Designing a minibinder against an Ottowia TlpA family protein

The target surface covered by the binder was made mostly of loops, together with a short stretch of strand and the start of a helix bearing a cysteine-proline-tyrosine-cysteine motif. It belonged to a TlpA disulfide reductase family protein from Ottowia, and the binder was an 85-residue miniprotein. Every structure and binding effect described here was computed, not measured.

Target sequence: MNAAPRSVLRRQLCLAAPALLAAGALAGCSRQRAPYSTFTLLDGSAFYSSAFAGSVALVNFWATSCPYCMNEAPQLAALYQHYRPHGLRAVAVAMSYDRAESLNRFMQTRQPPYPVAHDRDGSLARQWGDVRATPTAFVLDRKGRIARRFVGSQLHEVSRLIGKLLSEG

Starting binder sequence: DKVLEAAEAAYLYQEEGDADYLLEFLEDASEFSEEELEEFQELFNEEYGEEDGLRVKAYLKDDLYHFFFYENGDEPVLYLTILKD

Predicted starting complex, target first:
Amino acid sequence: MNAAPRSVLRRQLCLAAPALLAAGALAGCSRQRAPYSTFTLLDGSAFYSSAFAGSVALVNFWATSCPYCMNEAPQLAALYQHYRPHGLRAVAVAMSYDRAESLNRFMQTRQPPYPVAHDRDGSLARQWGDVRATPTAFVLDRKGRIARRFVGSQLHEVSRLIGKLLSEG
Amino acid sequence: DKVLEAAEAAYLYQEEGDADYLLEFLEDASEFSEEELEEFQELFNEEYGEEDGLRVKAYLKDDLYHFFFYENGDEPVLYLTILKD
């Protein structure tokens, strides 16, 4: 069985960027800018993605109905608390299908140290590349670009990248 | 063939880390029937279990798919929760 028939073609389009070089556009192979977003926090206040400008940032899509997300929540809190004094910004975005009652219970019982938003209409998940799986974390560099997307259980690697980006400057 | 394509995409994502393979897997898996989910789990484990040491555990609960991927151990290396289409 050959290992990679279909997805290799999609990757080759990015790697075949000689057309992009001829047009002077390298954006297809460089870090993409994070989408302009409004995060509606559970208290109803607005938090805008422009608030991340100049900061390394973590945008973490999750749900209370995601058992692994709930299991990793203490480690995520510890990661945030460790890097917050070094300038890390963060928001945890609950998926549209999550229940408001369950989210309120989470806030009361876990008291996360990071901001929590709810993507009630699903627009954030769509804007951020059609996020369909949880947990999904995006690490942004200080220029507001997505340095890396992590899907699934990868908090150790998330923490390592955050530390690297913070040390750079 | 949808099941086979999803299994290949999941395998390639675990091997190469390219997000395009993940997106292919998510597209196919979100439309699985319960029978196709069971077929996917069996196919993935048979095809990639011995030579590559890969396994998956998969189930559907409350319209959410849960996928646990393993590499030569008892703790998952990748866990995904996906809303059923």
């Amino acid at each position: 069985m050959n290992a990679a028939p279909r997805s290799v073609l999609r990757r080759q389009l990015c790697l075949a960027a000689p057309a992009l070089l001829a047009a002077g556009a390298l954006a297809g192979c460089s870090r993409q800018r994070a989408p302009y977003s409004t995060f509606t926090l559970l208290d109803g206040s607005a938090f805008y993605s422009s608030a991340f400008a100049g900061s390394v940032a973590l945008v973490n899509f999750w749900a209370t109905s995601c058992p692994y997300c709930m299991n990793e929540a203490p480690q995520l809190a510890a990661l945030y608390q460790h890097y917050r004094p070094h300038g890390l910004r963060a928001v945890a975005v609950a998926m549209s299908y999550d229940r408001a009652e369950s989210l309120n219970r989470f806030m009361q019982t876990r008291q996360p140290p990071y901001p929590v938003a709810h993507d009630r209409d699903g627009s954030l998940a769509r804007q951020w590349g059609d996020v369909r799986a949880t947990p999904t974390a995006f690490v942004l560099d200080r220029k507001g670009r997505i340095a890396r997307r992590f899907v699934g259980s990868q908090l150790h690697e998330v923490s390592r990248l955050i530390g690297k980006l913070l040390s750079e400057g | 063939d949808k099941v086979l394509e999803a299994a290949e995409a999941a395998y390639l994502y675990q091997e190469e880390g390219d997000a395009d393979y993940l997106l292919e897997f998510l597209e196919d898996a979100s439309e699985f029937s319960e029978e196709e989910l069971e077929e996917f789990q069996e196919l993935f484990n048979e095809e990639y279990g011995e030579e590559d040491g890969l396994r998956v555990k998969a189930y559907l609960k409350d319209d959410l798919y849960h996928f646990f991927f393993y590499e030569n151990g008892d703790e998952p290396v990748l866990y995904l929760t996906i809303l059923k289409d």

Each trial made one or more replacements in the parent, meaning the best binder so far, and was compared with it. The starting design had no reliably predicted position on the target.

Trial 1 combined L4M, E5Q and E8Q in the binder's first helix with L83W in its third strand. None of the old residues had assignable contacts. The variant ranked lower and was dropped. It could not be placed on the target either, so there was no structural explanation.

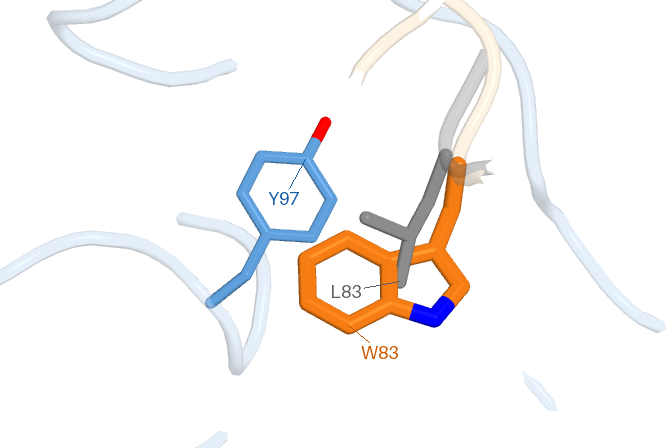
Binder L83W near target Y97, with the old side chain gray, the new one orange and target residues blue. Only one of the repeated predictions is pictured each time, with dashes for its possible hydrogen bonds; the text goes by what most predictions agree on, which may be fewer bonds.

Trial 2 made H66Y in the second strand, where the histidine's partners were likewise unknown. Computed binding went down, and the starting design stayed the parent. With the larger aromatic ring there was still no dependable complex to interpret.

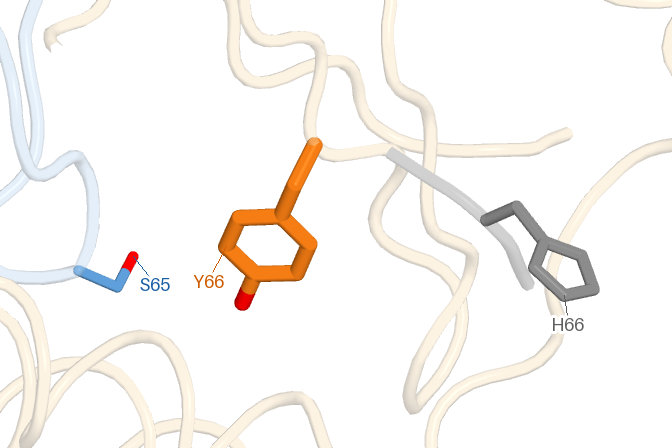
Binder H66Y near target S65, with the old binder overlaid on the new pose.

Trial 3 paired E16T in the first helix with Y79A in the third strand, again with no earlier contacts to go on. Predicted affinity was far higher, and this became the parent. The binder now had a defined position, with its A79 against target Y68, while its T16 made no consistent contact. Removing the bulky tyrosine probably let the strand approach the target, although neither replacement was tested alone.

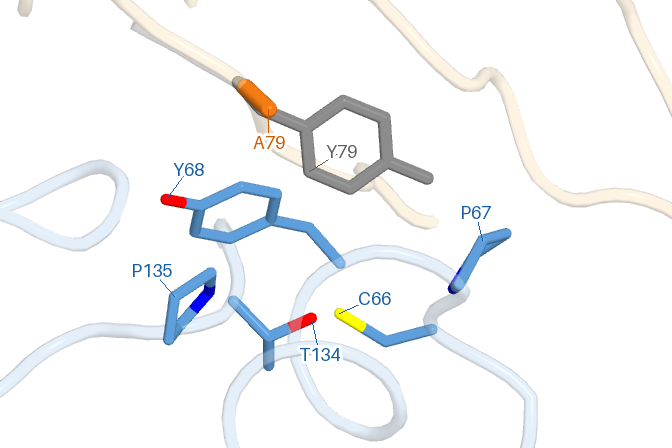
Binder Y79A with target C66, P67, Y68, T134 and P135.

Trial 4 made S30T in the second helix and T81Y in the third strand. The serine had grazed target R132, and the threonine had rested on target C66 while sharing a backbone hydrogen bond with target T134. The pair was predicted to be severely damaging and was discarded. The binder could no longer be placed reliably, perhaps because a tyrosine ring did not fit where the two backbones met.

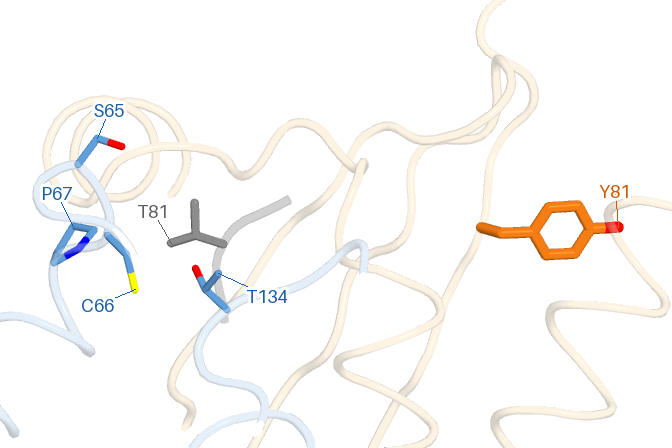
Binder T81Y overlaid on the earlier pose, with target S65, C66, P67 and T134.

Trial 5 made only A79V, at the alanine lying against target Y68. Computed binding fell steeply, so alanine stayed. The valine touched target Y68 and S153 and hydrogen-bonded to the latter through its backbone, contacts that did not explain the loss. A branched side chain may have been awkward in a place with room for little more than a methyl group.

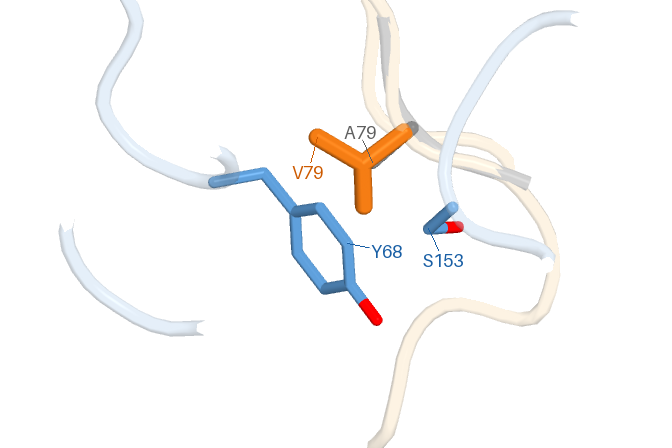
Binder A79V with target Y68 and S153, the old binder overlaid on the new pose.

Trial 6 joined L26F in the second helix to Y59A in the first strand. The leucine had leaned on target A133, and the tyrosine had just reached target P67. This design ranked lower and was not kept. Binder F26 contacted target A133 and V151, whereas binder A59 had no lasting contact. Either crowding by the new ring or loss of the old one could have been responsible.

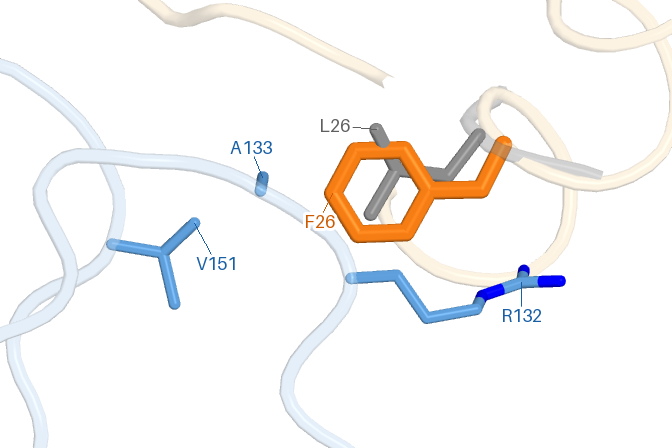
Binder L26F with target R132, A133 and V151, the old binder overlaid on the new pose.

Trial 7 made L83R, at a third-strand leucine that sat against target Y97. The replacement was predicted to be advantageous and was carried forward. Arginine kept the same partner, so the contacts alone did not account for the gain. Its long chain and positive end may have suited the face of an aromatic ring while tolerating water better than leucine.

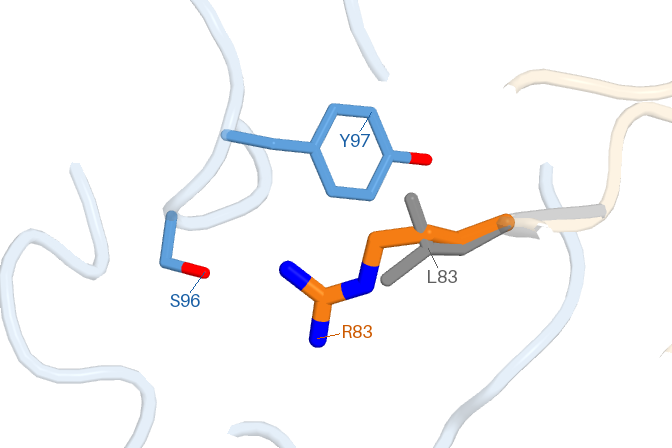
Binder L83R with target S96 and Y97, the old binder overlaid on the new pose.

Trial 8 tested T81W alone, at the threonine that touched target C66 and paired its backbone with target T134. Predicted affinity was much lower, and threonine was retained. No trustworthy placement remained. This time the loss could be traced to position 81, supporting the idea that a large ring there kept the backbones apart.

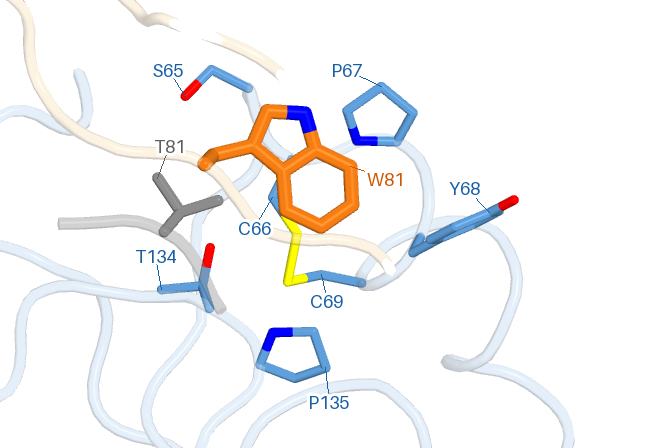
Binder T81W with target S65, C66, P67, Y68, C69, T134 and P135.

Trial 9 combined L80H in the third strand with D85Q at the binder's end. The leucine had lightly touched target T134 and G152, and the aspartate had brushed target R132. Together they were predicted to destabilize the complex greatly, and the parent stood. Binder H80 lay against target V151, binder Q85 had no regular partner, and binder A79 lost a hydrogen bond it had been making to target S153. A polar ring may have unsettled the strand, though losing a negative charge near arginine could also have mattered.

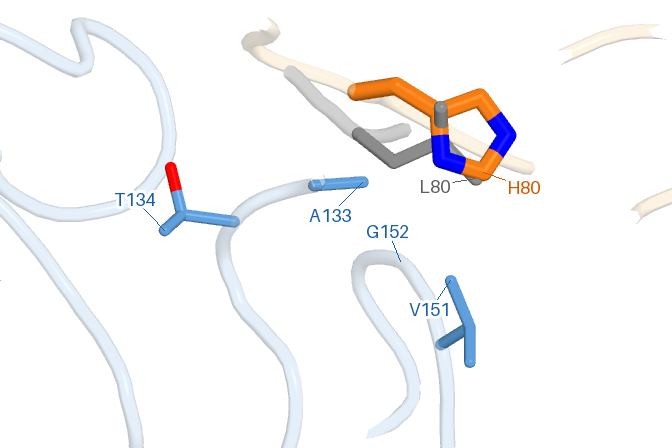
Binder L80H with target A133, T134, V151 and G152.

Trial 10 made Y13Q in the first helix, E51V in a loop, and L80F and R83W in the third strand. The tyrosine had skimmed target Q154, the glutamate had no steady partner, the leucine had grazed target T134 and G152, and the arginine had lain on target Y97. The variant ranked far lower and was set aside. The binder shifted, with its F80 on target G152, its W83 on target Y97 and the other two residues unengaged. Two added rings may have displaced the strand, but no single cause was isolated.

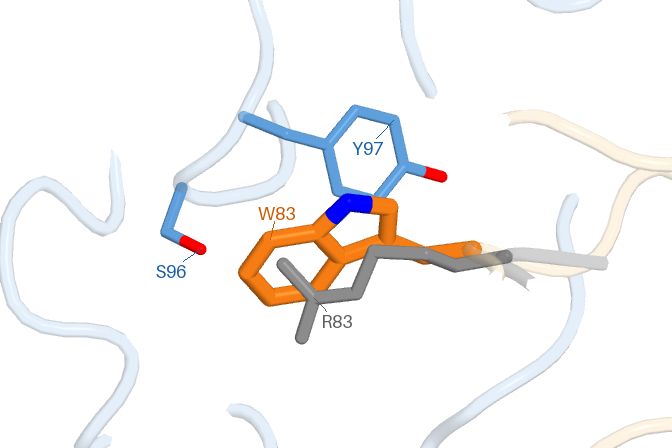
Binder R83W with target S96 and Y97.

Trial 11 brought together E47L in the third helix and A79V, T81P and R83S. The glutamate had no persistent contact. The three strand residues had touched target Y68, C66 and Y97 respectively, and the first two had backbone hydrogen bonds to target S153 and T134. Computed binding dropped sharply, and nothing was kept. The complex could not be modelled with confidence. Proline lacks a backbone amide hydrogen and pairs poorly in strands, making it a plausible cause, but A79V had already been costly alone.

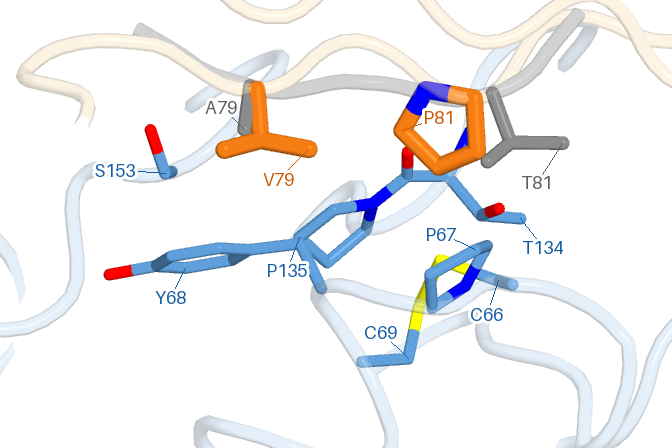
Binder T81P and A79V overlaid on the earlier pose, with target C66, P67, Y68, C69, T134, P135 and S153.

Trial 12 made Q14L in the first helix, A19E and S30A in the second, and L78N in the third strand. The glutamine and alanine had no steady partners, the serine had by now formed a hydrogen bond to target R132, and the leucine had only brushed target V151, G152 and S153. The set was predicted to stabilize the complex, and all four entered the parent.

Binder E19 formed a salt bridge with target R149. Binder N78 settled on target G152 and hydrogen-bonded to the backbone of target V151 and S153, as well as to that serine's side chain. Binder L14 stayed unengaged, and binder A30 merely grazed target R132. The new polar contacts probably outweighed the lost hydrogen bond, though their separate contributions were unknown.

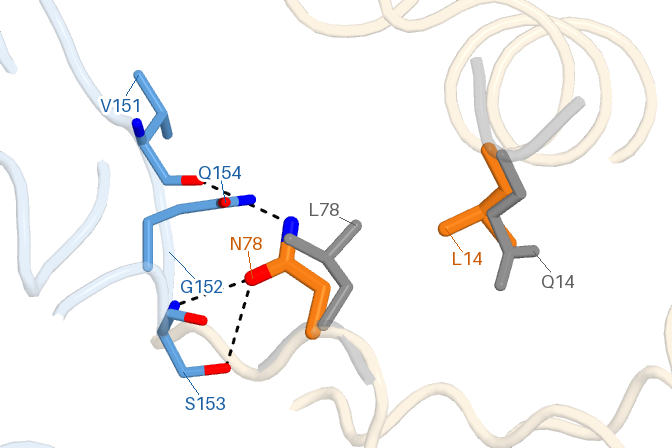
Binder L78N and Q14L with target V151, G152, S153 and Q154.

Trial 13 made L64F and F68E in the second strand. The leucine had contacted target S65 and Y97, while the phenylalanine had scarcely reached target P67. Computed binding went up, and both were adopted. Binder F64 kept the leucine's partners, and binder E68 lay against target Y68 and hydrogen-bonded to it. Elsewhere, binder E19 gained contact with target F150 and V151 and a hydrogen bond to target Q154, while binder N78 and A79 each lost one hydrogen bond to target S153. A broader ring beside one target tyrosine and an acceptor for the other's hydroxyl could each have helped.

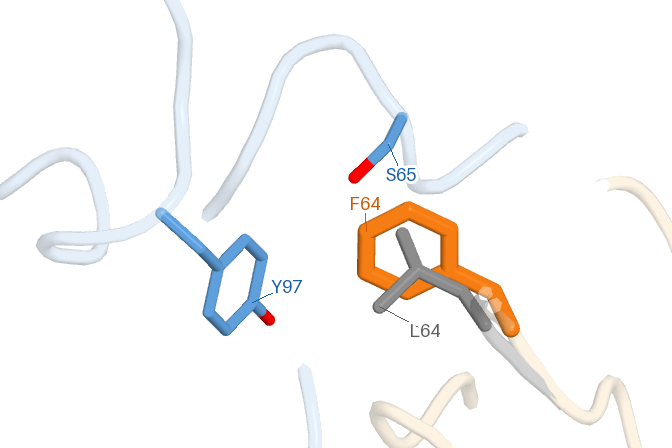
Binder L64F with target S65 and Y97.

Trial 14 combined E19W and E27D in the second helix with A79F and T81S. Binder E19 had engaged target R149, F150, V151 and Q154, and binder E27 had grazed target R132. The alanine and threonine had sat on target Y68 and C66. Predicted affinity was far lower, leaving the parent unchanged. The binder moved, and its W19 touched target R149 and V151 without the former salt bridge or hydrogen bonds. Binder D27 gained a salt bridge to target R132, and positions 79 and 81 kept their contacts. Lost polar bonds at 19 and added bulk at 79 were both plausible causes.

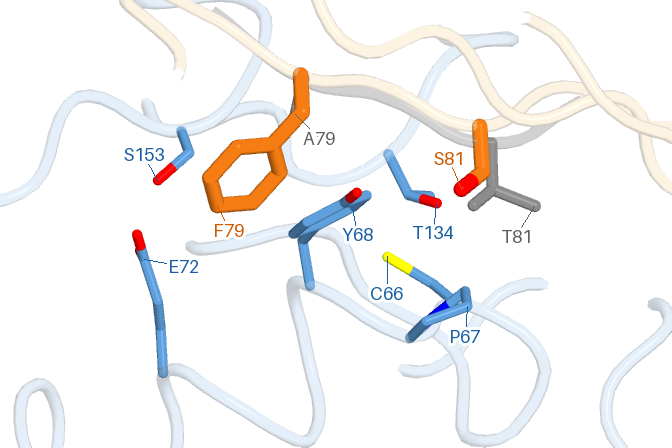
Binder T81S and A79F with target C66, P67, Y68, E72, T134 and S153, the old binder overlaid on the new pose.

Trial 15 made H66M, at a histidine resting on target P67 and Y68. The replacement was predicted to be tolerated, with no clear gain, so histidine remained. Methionine covered the same two residues, while binder L26 gained packing against target A133 and binder L80 lost it against target G152. In this parent, position 66 seemed to supply surface contact more than any chemistry particular to histidine.

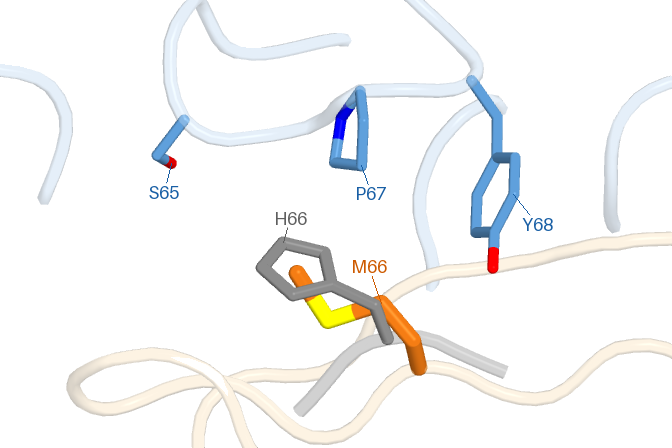
Binder H66M with target S65, P67 and Y68.

Trial 16 paired L26I with H66L. The leucine had loosely touched target R132, A133 and V151, and the histidine had covered target P67 and Y68. Computed binding was essentially unchanged, and the parent was kept. Binder I26 pressed against target R132 and A133, and binder L66 kept only target Y68. Binder Y21 reached target R11, while binder L80 lost its packing on target G152. Small gains and losses may have cancelled.

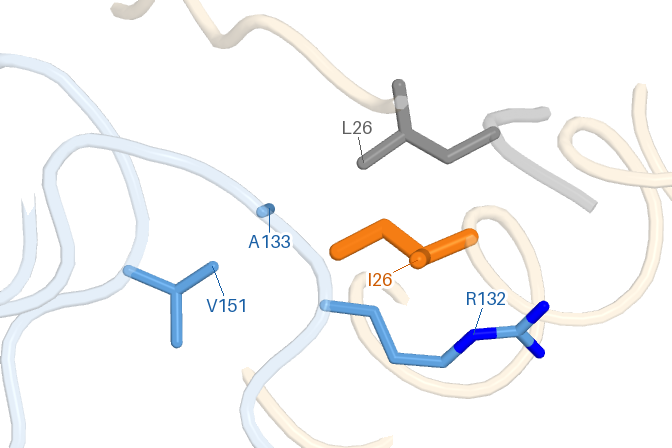
Binder L26I with target R132, A133 and V151.

Trial 17 made E19F and N78T. The glutamate had a salt bridge to target R149 and hydrogen bonds to target V151 and Q154, and the asparagine had bonded to the backbone of target V151 and S153. The variant ranked lower and was dropped. Binder F19 only lay against target R149 and V151, binder T78 kept just the bond to target S153, and binder H66 and E68 lost contact with target Y68. Nonpolar contact apparently could not make up for the thinner polar network.

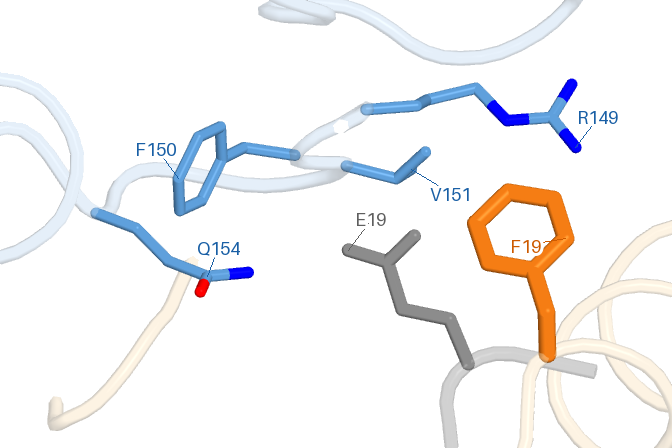
Binder E19F with target R149, F150, V151 and Q154.

The best design overall came from trial 13. It carried Q14L, E16T, A19E, S30A, L64F, F68E, L78N, Y79A and L83R, ranked far above the start, and had a confidently predicted interface.

Final binder sequence: DKVLEAAEAAYLYLETGDEDYLLEFLEDAAEFSEEELEEFQELFNEEYGEEDGLRVKAYLKDDFYHFEFYENGDEPVNALTIRKD

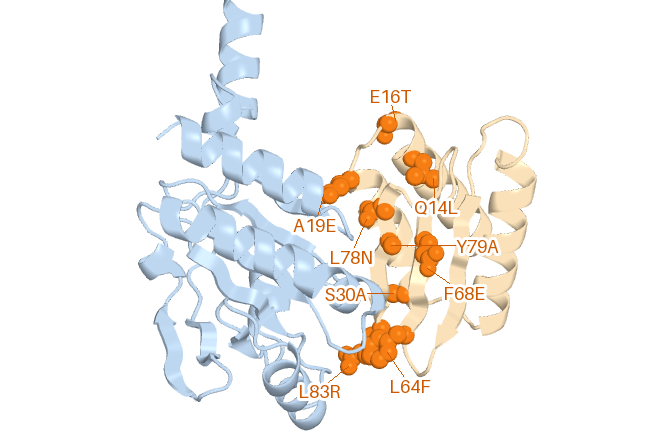
The whole final complex, with the target pale blue, the binder pale orange and side chains that differ from the start as orange spheres.

The predictions favored a binder whose third strand lay close to the target, with backbone hydrogen bonds from position 79 to target S153 and from position 81 to target T134. Along that strand they favored asparagine at 78 to bond with the target backbone, alanine at 79 against target Y68, threonine at 81 against target C66, and arginine at 83 on target Y97. The aliphatic binder residues L80 and I82 covered target A133.

Around the strand, the favored binder had glutamate at 19 facing target R149, leucine at 22 on target V151, phenylalanine at 64 beside target Y97, and glutamate at 68 bonding to target Y68, although none of these was tested alone. Histidine and methionine served about equally at 66. The predictions argued most directly against valine at 79 and tryptophan at 81. Combined replacements also suggested avoiding aromatic rings at 79 to 81, proline within the strand, and large hydrophobic residues in place of the glutamate at 19.